The target is a cupin type-1 domain-containing protein.

Target sequence: MTVKHAAQVPEEPVSAGRGTTRQVLIGPDEAPNFAMRRFIMQPGGGMPAHTNTVEHEQYVLRGRARIGIGDRVVEVQRDDVVYIPAGTPHWYEVMGDEPFEFICVVPNRPDRVELVDRPAT

Starting minibinder sequence: SKTPARYRRERREAVKRNFQEFLRRFREIGAKNGISREEADRLLGPIKRDPANGAEHFERLMRAVRNVLTPAELAEIRRLWRKWLESQPLA

Modelled complex:
Amino acid sequence: MTVKHAAQVPEEPVSAGRGTTRQVLIGPDEAPNFAMRRFIMQPGGGMPAHTNTVEHEQYVLRGRARIGIGDRVVEVQRDDVVYIPAGTPHWYEVMGDEPFEFICVVPNRPDRVELVDRPAT
Amino acid sequence: SKTPARYRRERREAVKRNFQEFLRRFREIGAKNGISREEADRLLGPIKRDPANGAEHFERLMRAVRNVLTPAELAEIRRLWRKWLESQPLA
Repeated sequence: MTVKHAAQVPEEPVSAGRGTTRQVLIGPDEAPNFAMRRFIMQPGGGMPAHTNTVEHEQYVLRGRARIGIGDRVVEVQRDDVVYIPAGTPHWYEVMGDEPFEFICVVPNRPDRVELVDRPAT
Repeated sequence: SKTPARYRRERREAVKRNFQEFLRRFREIGAKNGISREEADRLLGPIKRDPANGAEHFERLMRAVRNVLTPAELAEIRRLWRKWLESQPLA
């Protein structure tokens, strides 16, 4: 059983991103099946196009962003939910003057990350 | 097969190892091309101090050495940088 305040969890930089930090809110040492992470991307920030070998379930806490998922581009905001299938190229661009923050839940399985080229517009 | 906790530990170790290898090779390549250790550390400083914006700082570093290093040496530095980025847990 784990109950803790998110403010007590260290933010760690994600150097592949721009203005991006991550917190492992509930990790594999605490729970066997899923990891709950919080990503924070500053205004002007984002994340380059990449693939993961695990799927992602995401809940937007704050801010707005454009996200690419496969060949689609969508705008998301607070209370939007996002599903990214395993192997699907995706990227993030923060919109506006507020940080873009989201919960990201992934299975506790090996995750291989590959940077890829963003599809042409 | 590995437990989830072991995968997390191994990933953290790979992230640290890959970053240290990037630093070491940049310094080695720099030294071969007349970049002092002090200058190499100055060029690397922004990445270390502000890793959340590492890609921006890396591209500045690459522009600063573009005319000093060979294309093969630049490609090696980019390969190690990419290896470090891909060891990180991206969303």

All structures and outcomes below are computed predictions, not measurements.

The model suggests that the binder mutation Q88E leaves affinity for the target where it was. Q88, in the binder's C-terminal loop, rests against target S15 and hydrogen-bonds to its backbone. The similarly shaped glutamate keeps these contacts and adds a hydrogen bond to the serine itself, with no evident benefit. The starting design remains the reference, the best design so far, on which each new mutant is built.

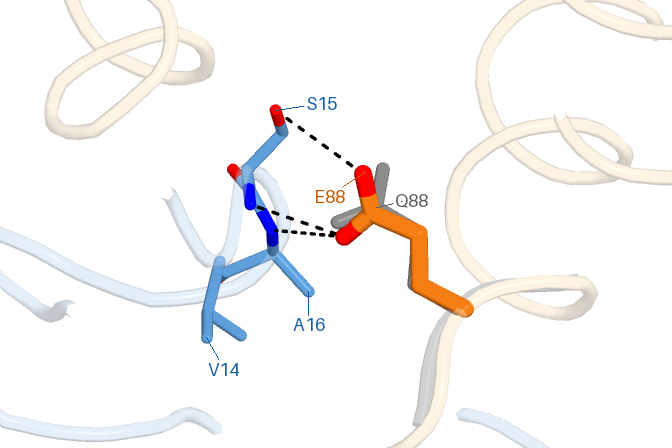
Q88E beside target V14, S15 and A16, with the old side chain in gray, the new one in orange and target residues in blue. Dashes in these pictures mark polar contacts in a single prediction; some don't hold up in repeat predictions, and the text doesn't count them.

Versus the reference, the E86K mutant is predicted to be the weaker binder. E86, in binder helix 4, lies along target V113, E114 and L115 and hydrogen-bonds to the L115 backbone. Lysine forms a salt bridge with E114 but gives up the V113 contact and the hydrogen bond, and binder R82 also loses its bond to that backbone. The new charge pair apparently cannot replace a close fit against the target strand.

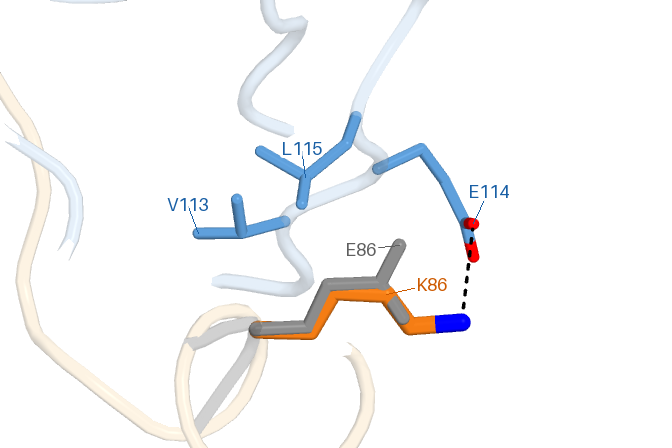
E86K with target V113, E114 and L115.

In mutant P4A, predicted target binding is preserved. P4, in binder helix 1, touches target P28 and N108, whereas alanine reaches only N108. Binder S1 meanwhile gains a backbone hydrogen bond with target P28 and a contact with P32, which may offset the loss. The reference keeps its proline.

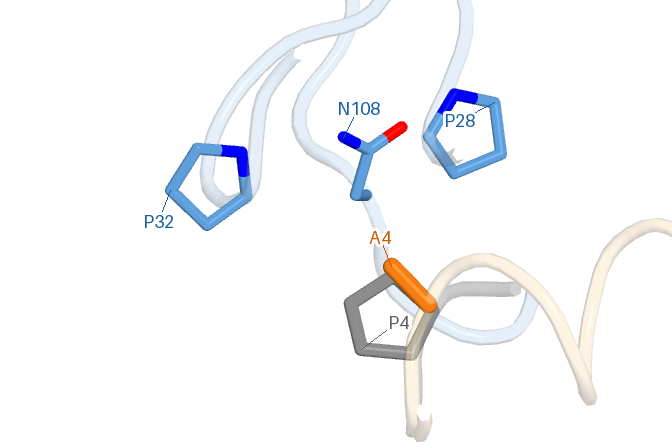
P4A with target P28, P32 and N108.

The model suggests that E86R lowers affinity for the target. Arginine still touches target E114 and L115 but not V113, and neither it nor binder R82 hydrogen-bonds to the L115 backbone. Binder L85 also loses contact with target S15. As with lysine, a long cationic side chain seems a poor substitute for a carboxylate, which can accept a hydrogen bond from a backbone amide.

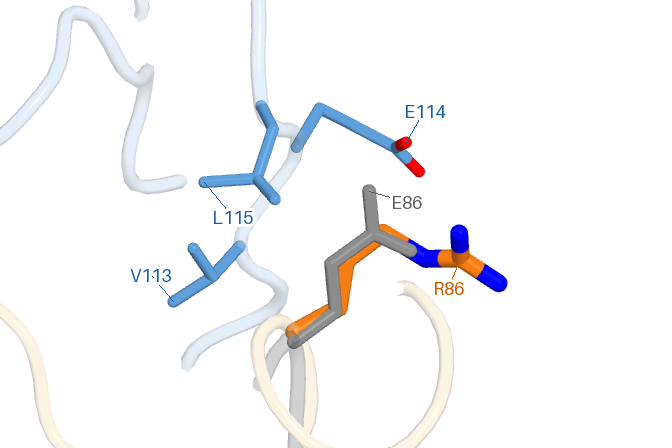
E86R with target V113, E114 and L115.

Against the reference, E86L+A91Q is expected to bind far more weakly. In the reference, the binder's C-terminal A91 sits in a pocket formed by target F39, M47, Y92 and F102, with its backbone hydrogen-bonded to target H50 and H90. The mutant cannot be placed reliably on the target, so its contacts are unknown. Leucine lacks the hydrogen-bonding group of E86, and glutamine may be too large and polar for the pocket, but the two effects cannot be separated.

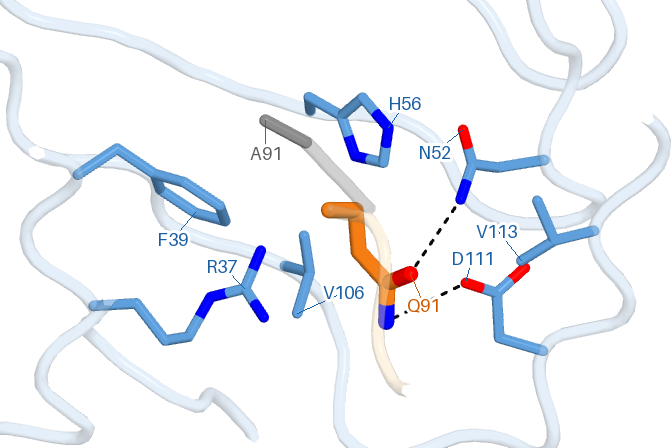
A91Q with target R37, F39, N52, H56, V106, D111 and V113.

In mutant P51H, modelled target binding is diminished. P51, in the binder loop before helix 3, lies against target P13 and hydrogen-bonds through its backbone to target S15. Histidine retains both interactions and also leans on S15, but the neighbouring binder residue A52 loses contact with P13. The rigid proline may help hold this loop in a shape that fits the target.

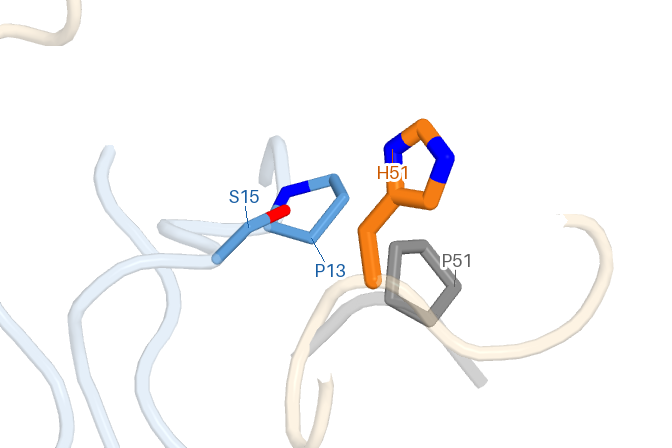
P51H with target P13 and S15.

The model suggests that E56V+A91P leaves affinity higher than before. Position 56, in binder helix 3, makes no consistent target contact as either glutamate or valine. P91 keeps the pocket contacts and backbone hydrogen bonds of alanine, while binder Q88 no longer rests against target S15. The contacts therefore do not explain the gain. Proline might fill the pocket more snugly or stiffen the terminus, but neither mutation can be credited alone. Both are carried forward in the new reference.

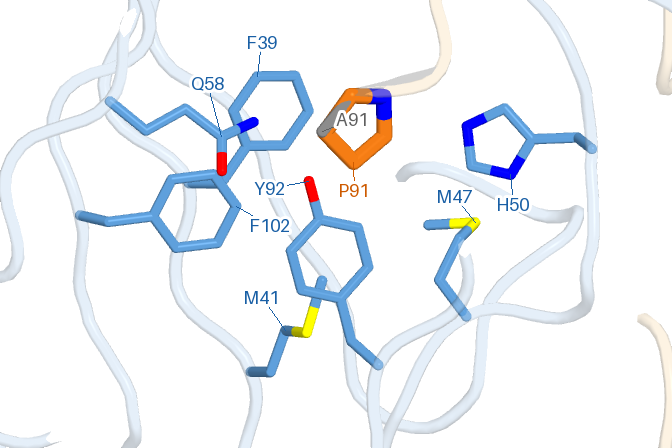
A91P with target F39, M41, M47, H50, Q58, Y92 and F102.

Versus this reference, P4V+E86Y is predicted to be a far weaker binder. The mutations replace the proline that touches target N108 and the glutamate that holds the target strand from V113 to L115. No dependable bound arrangement emerges for the mutant. A poor fit of the bulky tyrosine would agree with the earlier results at position 86, although P4V may contribute.

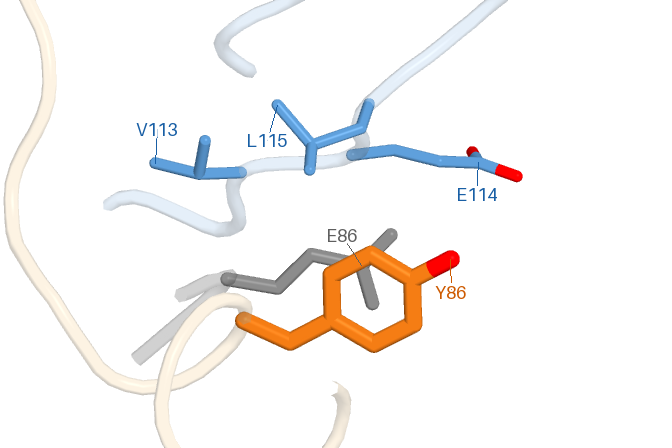
E86Y with target V113, E114 and L115.

In mutant E86N, computed target binding is reduced. Asparagine preserves the hydrogen bond to the backbone of target L115 but loses the packing against V113, E114 and L115. The bond alone thus appears insufficient, and the extra reach of glutamate, perhaps together with its charge, seems to matter.

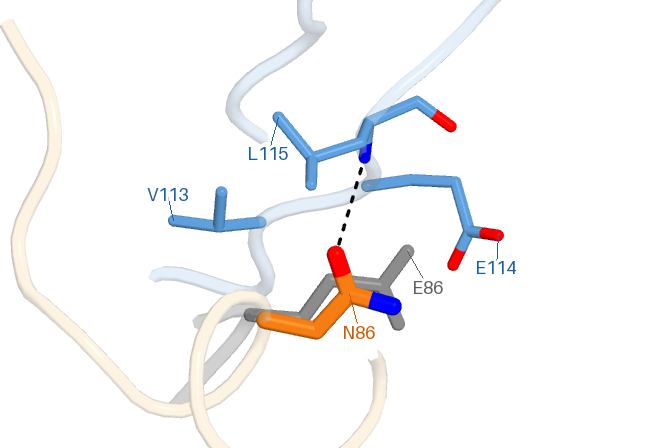
E86N with target V113, E114 and L115.

The model suggests that Q88E, now made in the E56V+A91P background, leaves affinity about unchanged. Glutamate keeps the hydrogen bond to the backbone of target S15 and restores packing against that residue. Position 88 seems to accept an amide or a carboxylate equally well in both backgrounds, and Q88 is retained.

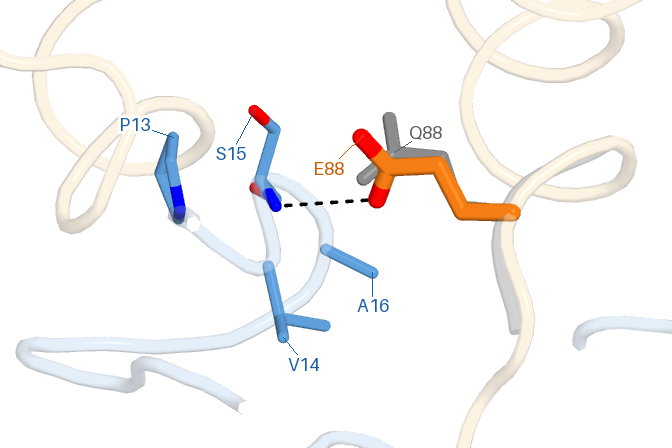
Q88E with target P13, V14, S15 and A16.

Compared with the reference, P91L is expected to be a much weaker binder. Leucine still contacts target F39, Y92 and F102 but loses M47, and its backbone bonds to target H50 and N52 instead of H50 and H90. Elsewhere, binder V56 gains a contact with target R18, but binder P4 leaves target N108, binder R11 loses its salt bridge with target D111, and binder Q88 loses its hydrogen bond to target S15. Leucine is probably too large to seat the terminus in the same way, and the displacement may spread across the interface.

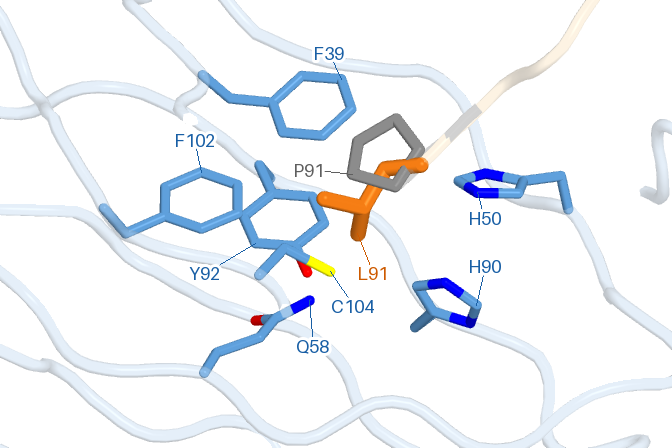
P91L with target F39, H50, Q58, H90, Y92, F102 and C104.

In mutant A5Y+E86W, predicted target binding is sharply diminished. A5, in binder helix 1, only grazes target P28 and D29 in the reference, whereas E86 is closely engaged with the strand carrying target L115. The modelled complex is too uncertain for new contacts to be assigned. Either aromatic residue could crowd the interface, although the single mutants at position 86 make the loss of glutamate a likely part of the cause.

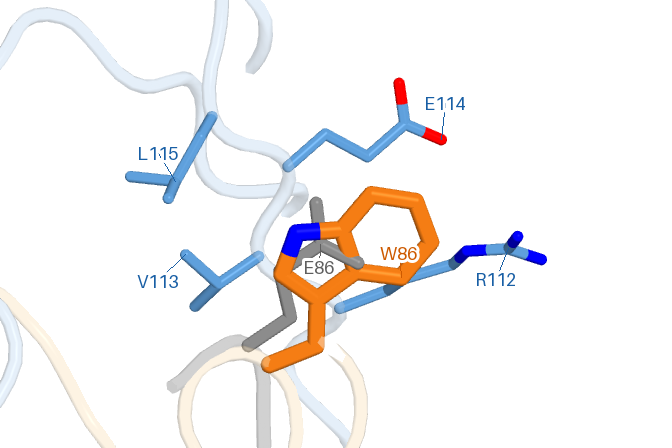
E86W with target R112, V113, E114 and L115.

The model suggests that A55K leaves affinity lower than before. At this position in binder helix 3, both alanine and lysine make only marginal contact with target S15 and A16, so the contacts offer no explanation. A long, charged side chain may simply be harder to accommodate beside this target loop.

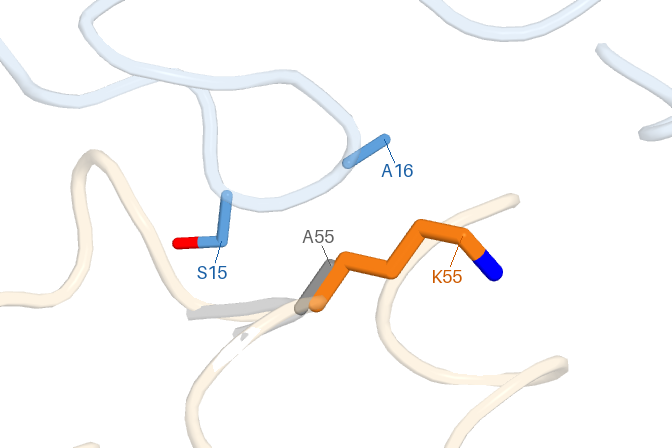
A55K with target S15 and A16.

Versus the reference, R82W is modelled as the weaker binder. R82, one turn from E86 in binder helix 4, lies against target L115 and hydrogen-bonds to its backbone. Tryptophan keeps the packing but not the bond. This suggests that the target strand needs polar partners for its backbone as well as nonpolar contact.

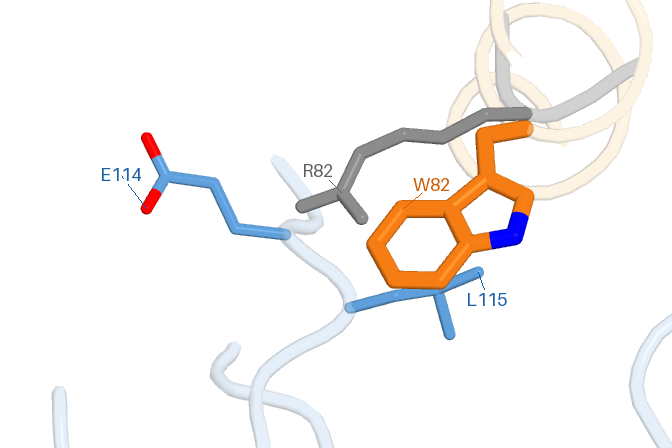
R82W with target E114 and L115.

In mutant L85V, predicted target binding is enhanced. L85, in binder helix 4, touches target S15, A16 and L115, and the shorter valine keeps only S15 and A16. However, binder A55 now forms main-chain hydrogen bonds with target S15 and G17, and binder V56 meets target R18. The smaller side chain plausibly lets this target loop settle closer to helix 3. L85V joins the reference.

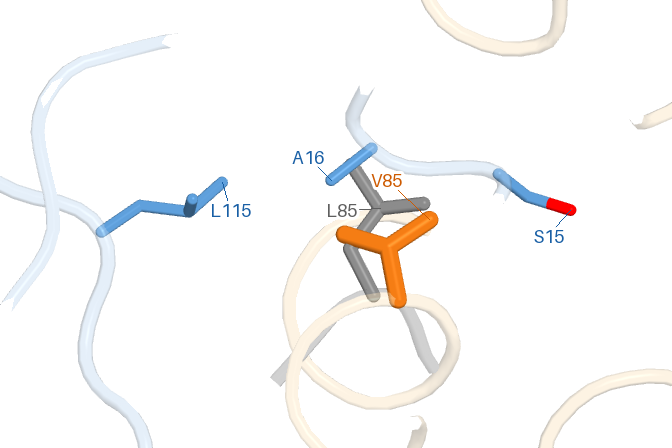
L85V with target S15, A16 and L115.

The model suggests that R8E raises affinity for the target. R8, in binder helix 1, contacts target V24 and P28, while glutamate touches only P28. Binder R11 also comes close to target R22, a pairing of like charges that would normally be unfavorable. These contacts do not account for the improvement, though reducing the positive charge of an arginine-rich helix may ease its approach to R22. R8E is carried forward.

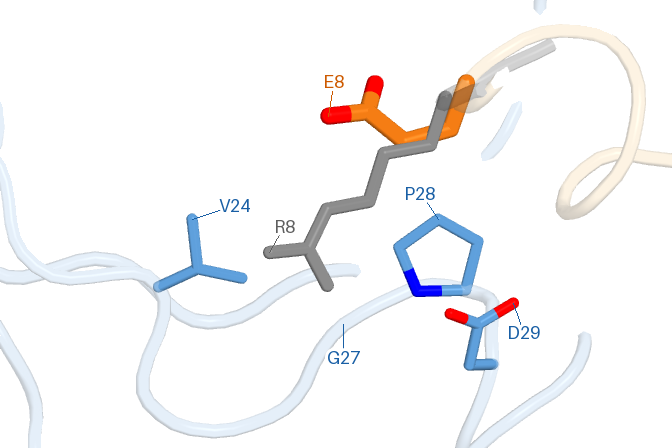
R8E with target V24, G27, P28 and D29.

The best design overall is R8E+E56V+L85V+A91P. It is predicted to bind far better than the starting design, and its interface is modelled with confidence.

Final sequence: SKTPARYERERREAVKRNFQEFLRRFREIGAKNGISREEADRLLGPIKRDPANGAVHFERLMRAVRNVLTPAELAEIRRLWRKWVESQPLP

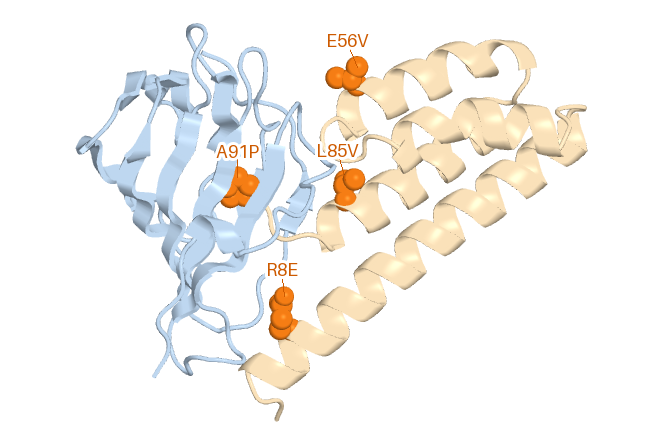
The final complex, with the target in pale blue, the binder in pale orange and the side chains that differ from the start as orange spheres.

The predictions favor a binder that seats a compact C-terminal residue in the pocket of target F39, M47, Y92 and F102, with its backbone bonded to target H50 and H90. Proline or alanine fits at position 91, whereas leucine is strongly disfavored and glutamine, tested only in a double mutant, is suspect. The adjacent binder L90, which is not varied here, adds contacts with target A16, M47, H50 and V113. Along the target strand from V113 to L115, the preferred binder residues are E86 and R82, each combining packing with a hydrogen bond to the backbone. Cationic or shorter residues at 86 and tryptophan at 82 are best avoided, and every double mutant with leucine or an aromatic residue at 86 fares far worse.

Along the target segment from P13 to T20, the predictions favor close backbone contact, supported by proline at binder position 51, alanine rather than lysine at 55, and valine rather than leucine at 85. Binder V56 touches target R18, although its own contribution is not isolated. Position 88 accepts glutamine or glutamate, and in helix 1, position 4 accepts proline or alanine while position 8 does better with glutamate than with arginine. Overall, the modelled target rewards compact side chains and preserved backbone hydrogen bonds over added bulk or positive charge.